The target is the ribonuclease P protein component from Butyrivibrio.

Target sequence: MKSLRKSHEFKNVYNNGRSIADRYLVLYVWENKTQDSYLGISCSKKIGNSVVRHHFARLIREIVRLHEQMFNSGLNIVVVARSASKDADYHTLEDSFLKLMARAHLMQNSEQV

Starting antibody Fv, with each chain numbered sequentially: VH: EVKLLESGPGLVAPSESLSITCTISGFDLTNASISWIRQPPGKGLEWLGVILYNGNKVFNSLFKSRLSITRDNSKSQVFLEMDSLQTDDTAMYYCAKTKEFMGINYWGQGTSVTVSS VL: EIVMTQSPKFMSTSIGDRVNITCKATQNVGDQVTWYQQKPGQSPQALIFLADLQNTGVPARFTGSGSGTDFTLTINNVKSEDLADYFCLQNREPPFTFGSGTKLEIK

This is the structural model for those sequences.
Amino acid sequence: MKSLRKSHEFKNVYNNGRSIADRYLVLYVWENKTQDSYLGISCSKKIGNSVVRHHFARLIREIVRLHEQMFNSGLNIVVVARSASKDADYHTLEDSFLKLMARAHLMQNSEQV
Amino acid sequence: EVKLLESGPGLVAPSESLSITCTISGFDLTNASISWIRQPPGKGLEWLGVILYNGNKVFNSLFKSRLSITRDNSKSQVFLEMDSLQTDDTAMYYCAKTKEFMGINYWGQGTSVTVSS
Amino acid sequence: EIVMTQSPKFMSTSIGDRVNITCKATQNVGDQVTWYQQKPGQSPQALIFLADLQNTGVPARFTGSGSGTDFTLTINNVKSEDLADYFCLQNREPPFTFGSGTKLEIK
């Protein structure tokens, strides 16, 4: 997936997208009507120092990289860390992310093309 | 900018029906869920119900028998209908954009409804 | 129906003070509590989602905490513009229910 980088790109997802959350993450998702998908990662200084925040971002990018073929196309996704993510490992965040995507009906059907 | 604007009758006679229109701008109604909330004078807020982005509806059971919530995505409008009004239905009525699984985010300015003969 | 019991009902405080407002739910609502500010003559504004997630544009001095049944809104370094009513909302189960409110006055 490509990256969201500019603040107005994040704002567009926040304003036009749907949101879903659990203990670890908030996902904002906007269907952009293209074939390209974009990922933004938001981690407040309240979550931790720059080491903690970069670690969170690396985990999310890896989860997305390994699973993005399973996602619907044309998604602008912003992943927001919640306080419980500070100490969460890869497997915990992976389970959280994938369950949220499934609950929001953003996963492709595994039976058909 | 995200905006919601309620338009209602102001005054309703007892036993009559209430109709309020919520007109939205600054976001796409087709992907949004809209709640209705009221605040009686000097009292707390009461959640009336929600119409979800997929058209499904959830009502507060206290009002379910006399409430209807509908939407017209092409007009960017959501409608509240309430039957058999009594004087204790006097309140400020709000429509509000609901973030699924996170609560109510953007509120309209409200419209005052008085039920009086 | 889940009842949200909010306290205090009234609070008089000074600029620069720290204020705590609590909500207790009759049932476990997880983290599905939202805090609102309603200034005189205005509609409510969301401060905190999901018990502890600050809404965009809200000053950092507003924080939320709690899970399960006990929730707290904290206002640090109170300012004159914080004169308002404050409400919690549970959005775990319909009907969604609000706390009775806290009126904050500034001395």
């Amino acid at each position: 997936m490509k990256s969201l980088r500019k603040s107005h790109e994040f704002k567009n997802v926040y304003n036009n997208g749907r949101s879903i959350a659990d203990r670890y993450l908030v996902l904002y998702v906007w269907e952009n009507k293209t074939q390209d998908s974009y990922l933004g990662i938001s981690c407040s200084k309240k979550i931790g120092n720059s080491v903690v925040r970069h670690h969170f971002a690396r985990l999310i990018r890896e989860i997305v990289r390994l699973h993005e073929q399973m996602f619907n196309s044309g998604l602008n996704i912003v992943v927001v860390a919640r306080s419980a993510s500070k100490d969460a490992d890869y497997h915990t965040l992976e389970d959280s992310f994938l369950k949220l995507m499934a609950r929001a009906h953003l996963m492709q059907n595994s039976e058909q093309v | 900018e995200v905006k919601l604007l309620e338009s209602g009758p102001g005054l309703v006679a007892p036993s009559e029906s209430l109709s309020i229109t919520c007109t939205i701008s600054g976001f796409d109604l087709t992907n949004a869920s809209i709640s209705w909330i009221r605040q009686p004078p000097g009292k707390g807020l009461e959640w009336l119900g929600v119409i979800l982005y997929n058209g499904n509806k959830v009502f507060n059971s206290l009002f379910k028998s006399r409430l209807s919530i509908t939407r017209d995505n092409s007009k960017s409008q959501v409608f509240l209908e309430m039957d058999s009004l009594q004087t204790d239905d006097t309140a400020m009525y709000y429509c509000a954009k609901t973030k699924e699984f996170m609560g109510i985010n953007y509120w309209g300015q409200g419209t005052s409804v008085t039920v009086s003969s | 129906e889940i009842v949200m019991t909010q306290s205090p009902k009234f609070m008089s405080t000074s600029i620069g003070d720290r204020v705590n407002i609590t909500c207790k739910a009759t049932q476990n609502v997880g983290d599905q509590v939202t805090w609102y500010q309603q200034k005189p003559g205005q509609s409510p504004q969301a401060l905190i989602f999901l018990a502890d997630l600050q809404n965009t544009g809200v000053p950092a001095r507003f924080t939320g905490s709690g899970s399960g049944t006990d929730f707290t809104l904290t206002i640090n370094n109170v300012k004159s513009e914080d004169l308002a009513d404050y409400f919690c909302l549970q959005n775990r189960e319909p009907p969604f229910t609000f706390g009775s409110g806290t009126k904050l006055e500034i001395k």

The structures and binding effects described here may be plausible, but all of them are computed rather than measured.

## Light-chain D52→K

What does reversing a charge in CDR-L2 do? With light-chain D52→K, predicted binding is reduced, and the starting design remains the parent sequence. Neither antibody can be placed reliably on the target, so there are no contacts to explain the difference.

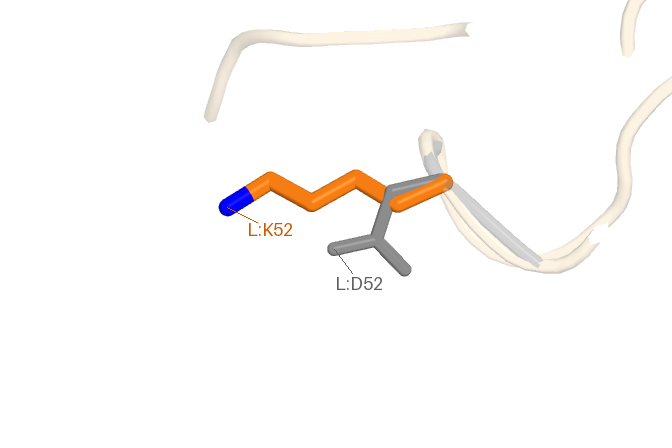
Light-chain D52→K with the old binder laid onto the new pose, the old side chain gray and the new one orange; target residues, blue in close-ups, are too distant to appear here. Only one of the repeated predictions is pictured each time, with dashes for its possible hydrogen bonds; the description keeps to bonds found in a majority of the models.

## Light-chain L53→M

How does methionine compare with leucine one position along? Light-chain L53→M is predicted to strengthen binding, and this mutant becomes the parent sequence. The antibody now takes up a defined position, with M53 resting against R82 in a target loop. Methionine is longer and more flexible than leucine, which may help it fit this surface.

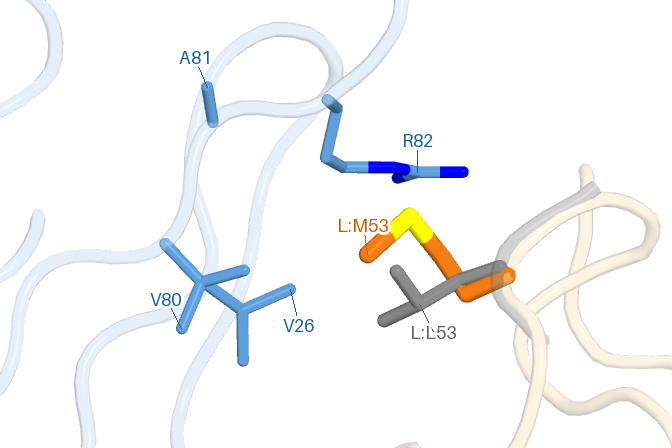
Light-chain L53→M beside target V26, V80, A81 and R82.

## Heavy-chain F27→Y

Is there room for an extra hydroxyl in CDR-H1? Heavy-chain F27→Y scores below the parent sequence and is dropped. F27 only grazes N15 and N16 on a target helix, and with tyrosine the antibody's placement becomes uncertain. The hydroxyl may disturb the antibody loop, but such faint contacts do not settle the cause.

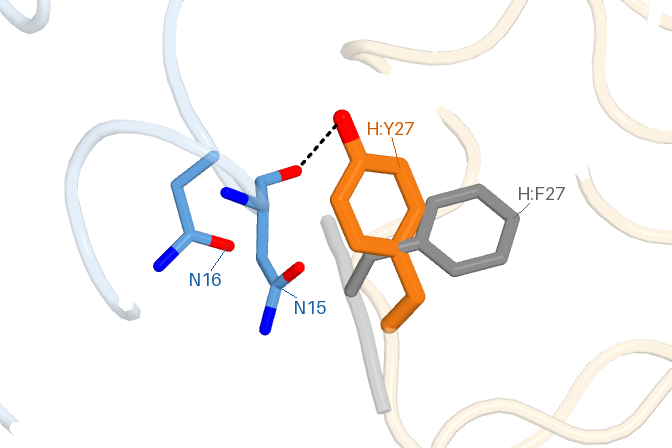
Heavy-chain F27→Y near target N15 and N16.

## Light-chain P94→V

Does it matter if a CDR-L3 proline becomes valine? Light-chain P94→V is predicted to be tolerated, with no clear gain, so proline stays. Neither residue makes a lasting contact with the target. Elsewhere, a backbone hydrogen bond between heavy-chain E100 and target S19 disappears, apparently at little cost.

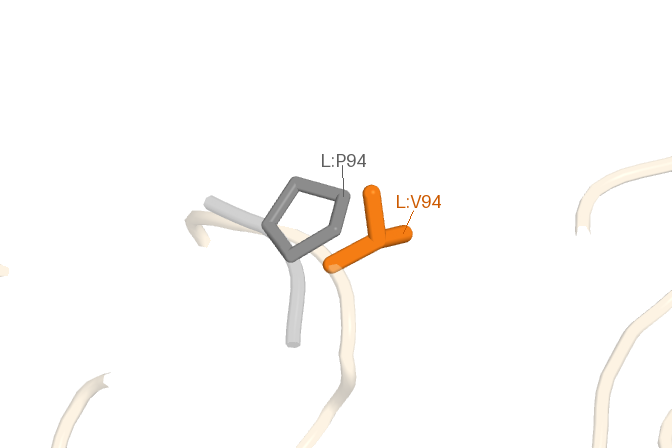
Light-chain P94→V, with no target residue near enough to draw.

## Light-chain L50→V

Can valine stand in for leucine in CDR-L2? Predicted affinity is far lower with light-chain L50→V, and leucine is retained. L50 makes a backbone hydrogen bond with target R82, whereas the mutant has no dependable binding position. Valine is shorter and branches nearer the main chain, so it may fail to support the local fit that this bond needs.

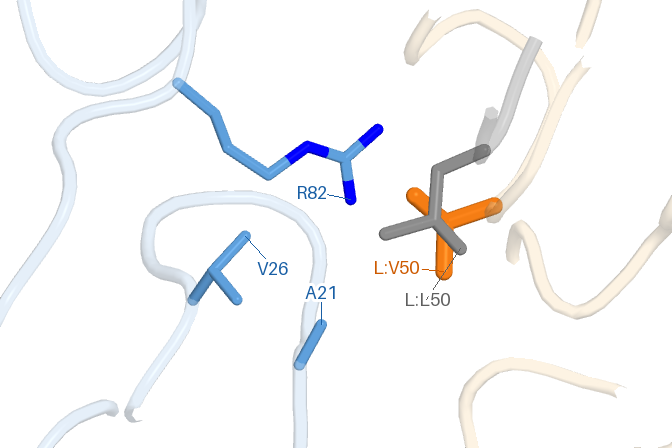
Light-chain L50→V with target A21, V26 and R82.

## Heavy-chain F101→D

What happens when an aromatic ring in CDR-H3 gives way to a small acid? Heavy-chain F101→D improves predicted binding and joins the parent sequence.

F101 lies against I20 on a target strand. Aspartate keeps that contact while adding a hydrogen bond to the backbone of target A21 and a salt bridge with target R103, so its carboxylate seems well matched to the site. Contacts gained elsewhere may also contribute: heavy-chain Y53 meets target R18, and light-chain M53 meets target V26.

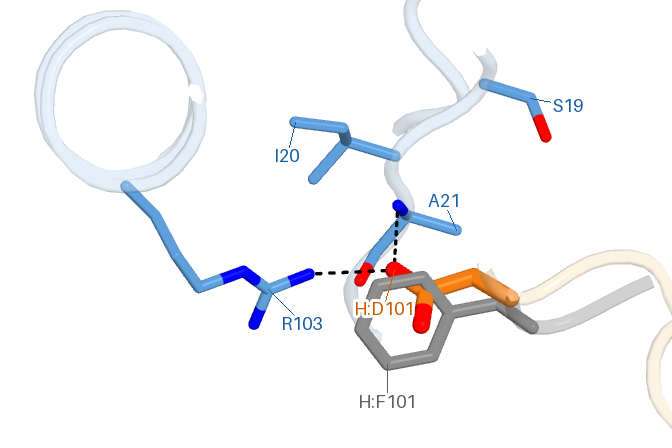
Heavy-chain F101→D among target S19, I20, A21 and R103.

## Heavy-chain E100→R

How does a positive charge fare next door in CDR-H3? Heavy-chain E100→R is predicted to be damaging and is not kept. Glutamate has a backbone hydrogen bond with target S19. Arginine loses it and sits close to target R103, where the like charges probably repel. Light-chain M53 also loses touch with target V26.

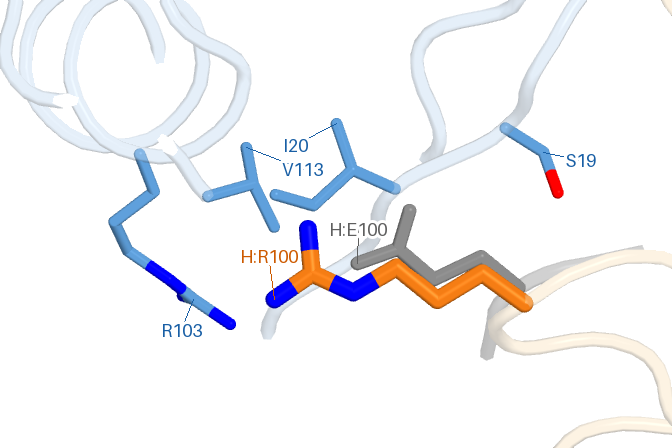
Heavy-chain E100→R with target S19, I20, R103 and V113.

## Heavy-chain D101→G

What if the new CDR-H3 aspartate loses its side chain? Heavy-chain D101→G is predicted to weaken binding, so aspartate stays. Glycine has no stable contact with the target, giving up the packing against I20, the hydrogen bond to A21 and the salt bridge with R103. This suggests that aspartate contributes through its own interactions, beyond simply being smaller than phenylalanine.

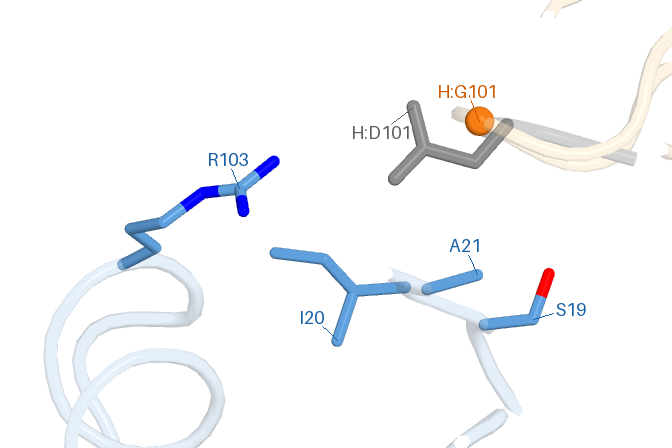
Heavy-chain D101→G beside target S19, I20, A21 and R103.

## Light-chain D52→Y

Could an aromatic residue replace the CDR-L2 aspartate? Light-chain D52→Y scores far below the parent sequence and is discarded. D52 forms a salt bridge with target R82, which neutral tyrosine cannot supply, and the mutant no longer docks convincingly. Together with the earlier lysine result, this points to a preference for negative charge here.

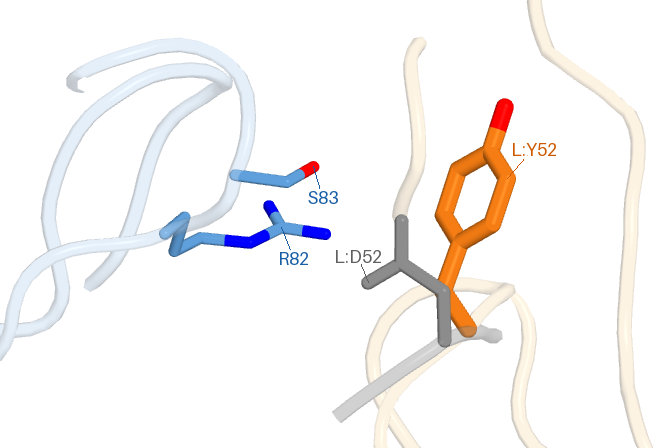
Light-chain D52→Y near target R82 and S83.

## Light-chain L50→A

What comes of trimming the CDR-L2 leucine to a methyl group? Predicted binding is greatly reduced by light-chain L50→A, and the parent sequence stands. Besides its backbone hydrogen bond with target R82, L50 now nestles against target A21 and R82. Alanine, like valine, leaves the complex poorly defined, suggesting that a short side chain cannot support this part of the interface.

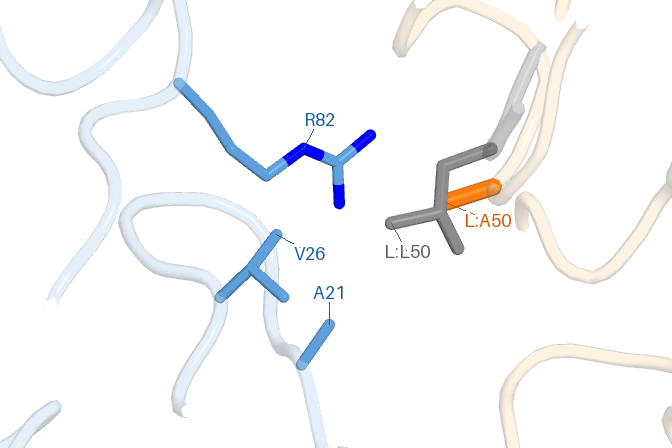
Light-chain L50→A alongside target A21, V26 and R82.

## Heavy-chain K99→L

How does CDR-H3 respond to trading lysine for a hydrophobic residue? Predicted affinity is much higher with heavy-chain K99→L, which is carried into the parent sequence.

Lysine hydrogen-bonds to the backbone of target Y14 and G17, while leucine instead sits against target S19 on the adjoining strand. That exchange alone hardly explains so large a gain. One possibility is that stripping water from the charged lysine costs more than its hydrogen bonds repay, a penalty leucine avoids.

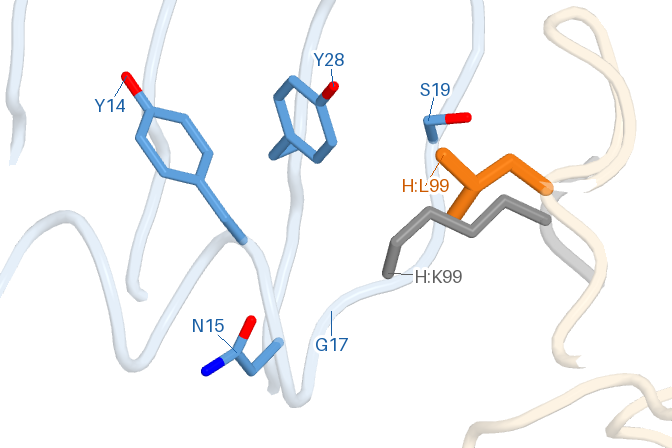
Heavy-chain K99→L among target Y14, N15, G17, S19 and Y28.

## Light-chain L50→R

Would a long, charged side chain suit the CDR-L2 leucine's position? Light-chain L50→R lowers predicted affinity, so leucine remains. Arginine preserves both the backbone hydrogen bond and the packing with target R82, but it brings a positive charge alongside that residue. Repulsion is a likely cause of the drop. Heavy-chain M102 also loses its contact with target Y28, and light-chain D52 its hydrogen bond to target S83.

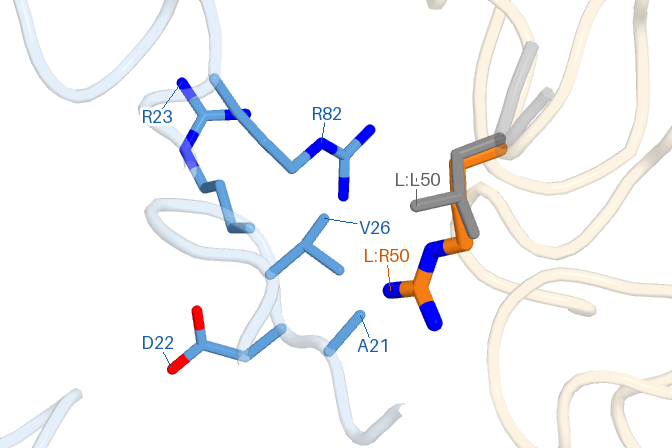
Light-chain L50→R with target A21, D22, R23, V26 and R82.

## Heavy-chain G26→R

What does arginine do in place of a CDR-H1 glycine? Predicted binding is essentially unchanged by heavy-chain G26→R, and the mutation is not adopted. Glycine just brushes target N15, and arginine finds no consistent partner. Elsewhere, heavy-chain K97 gains hydrogen bonds to the backbone of target Y14 and G17, while light-chain D52 loses its bond to target S83. These shifts may offset each other.

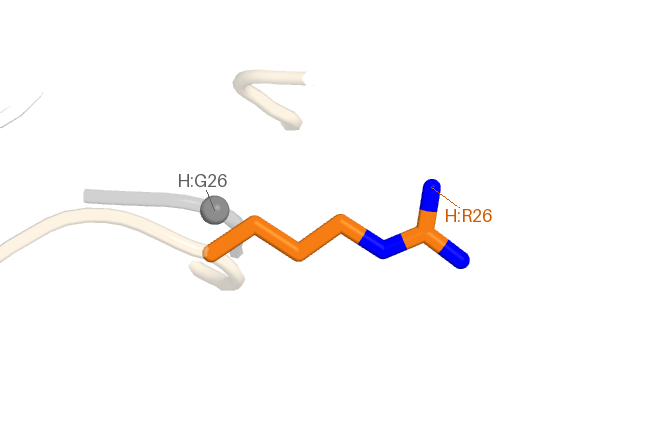
Heavy-chain G26→R, with no target residue within drawing range.

## Heavy-chain Y106→F

How much does a tyrosine hydroxyl in CDR-H3 contribute? Heavy-chain Y106→F scores about level with the parent sequence, which keeps its tyrosine. Y106 hydrogen-bonds to target N15, whereas phenylalanine makes only glancing contact there. The bond seems to add little, perhaps because water can satisfy the same groups.

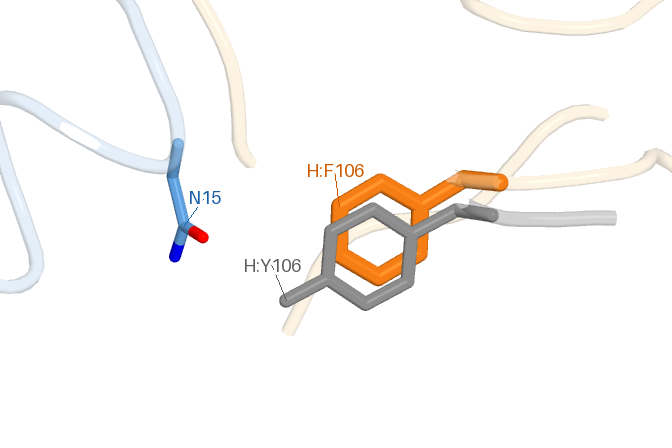
Heavy-chain Y106→F next to target N15.

## Light-chain M53→E

Does another acid belong in CDR-L2? Light-chain M53→E is predicted to weaken binding, and methionine is kept. In the parent sequence, M53 lies across the hydrophobic target strand residues V26 and V80. Glutamate instead leans on target R82 and forms a salt bridge with it, while light-chain D52 loses its hydrogen bond to target S83. The new charge pair apparently cannot make up for what is lost.

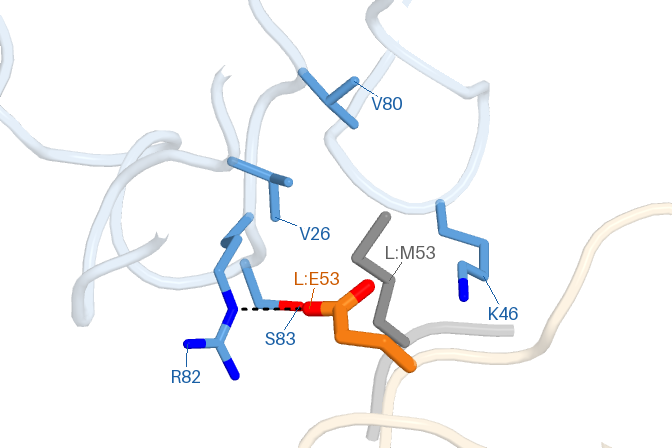
Light-chain M53→E with target V26, K46, V80, R82 and S83.

## Heavy-chain Y53→F

Does removing a hydroxyl in CDR-H2 make a difference? Heavy-chain Y53→F is predicted to be roughly neutral and is not carried forward. Both rings rest against R18 on a target strand, which suggests that the ring provides the contact and the hydroxyl is dispensable.

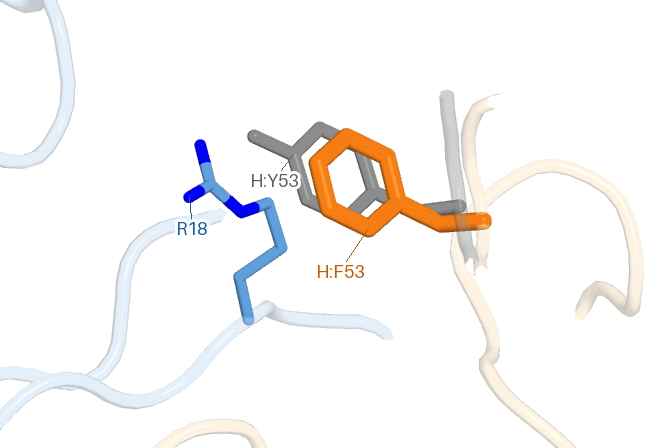
Heavy-chain Y53→F beside target R18.

## What the predictions favor

The best design combines light-chain L53→M with heavy-chain F101→D and K99→L. Its predicted binding is far stronger than that of the starting antibody, and its interface is modelled with confidence.

Final sequence: VH: EVKLLESGPGLVAPSESLSITCTISGFDLTNASISWIRQPPGKGLEWLGVILYNGNKVFNSLFKSRLSITRDNSKSQVFLEMDSLQTDDTAMYYCAKTLEDMGINYWGQGTSVTVSS VL: EIVMTQSPKFMSTSIGDRVNITCKATQNVGDQVTWYQQKPGQSPQALIFLADMQNTGVPARFTGSGSGTDFTLTINNVKSEDLADYFCLQNREPPFTFGSGTKLEIK

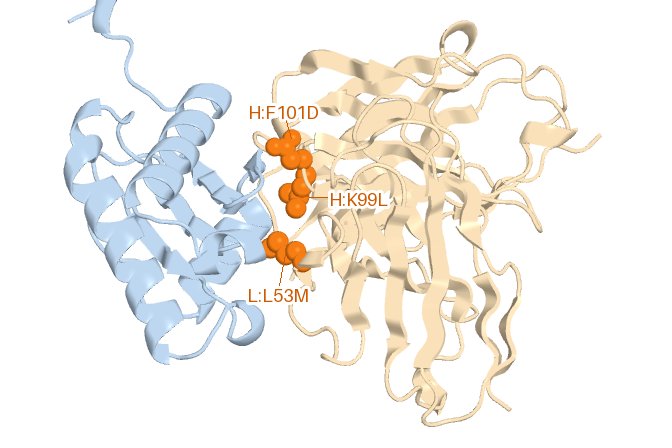
The whole final complex, with the target pale blue, the binder pale orange and the side chains that differ from the start as orange spheres.

The predictions favor an interface carried by CDR-H3 and CDR-L2, with acids facing the target's arginines and hydrophobic side chains against its strands. In the heavy chain, that means leucine at 99 against target S19, glutamate at 100, which pairs with target R18 in the final complex, and aspartate at 101 to engage target I20, A21 and R103. Heavy-chain M102 adds packing against target Y28, though no substitute for it is tested.

In the light chain, the predictions favor leucine at 50 and aspartate at 52 around target R82, which also pairs with light-chain D31, and a flexible, hydrophobic methionine at 53 over target V26 and V80. There is more freedom elsewhere: heavy-chain 53 and 106 accept tyrosine or phenylalanine, heavy-chain 26 accepts arginine, and light-chain 94 accepts valine.

The changes to avoid, by these predictions, are positive charge near target R82 or R103, shorter side chains at light-chain 50, loss of the acid at light-chain 52 or heavy-chain 101, and tyrosine at heavy-chain 27. Even on this arginine-rich surface, an extra salt bridge is not favored when it displaces the hydrophobic contact at light-chain 53.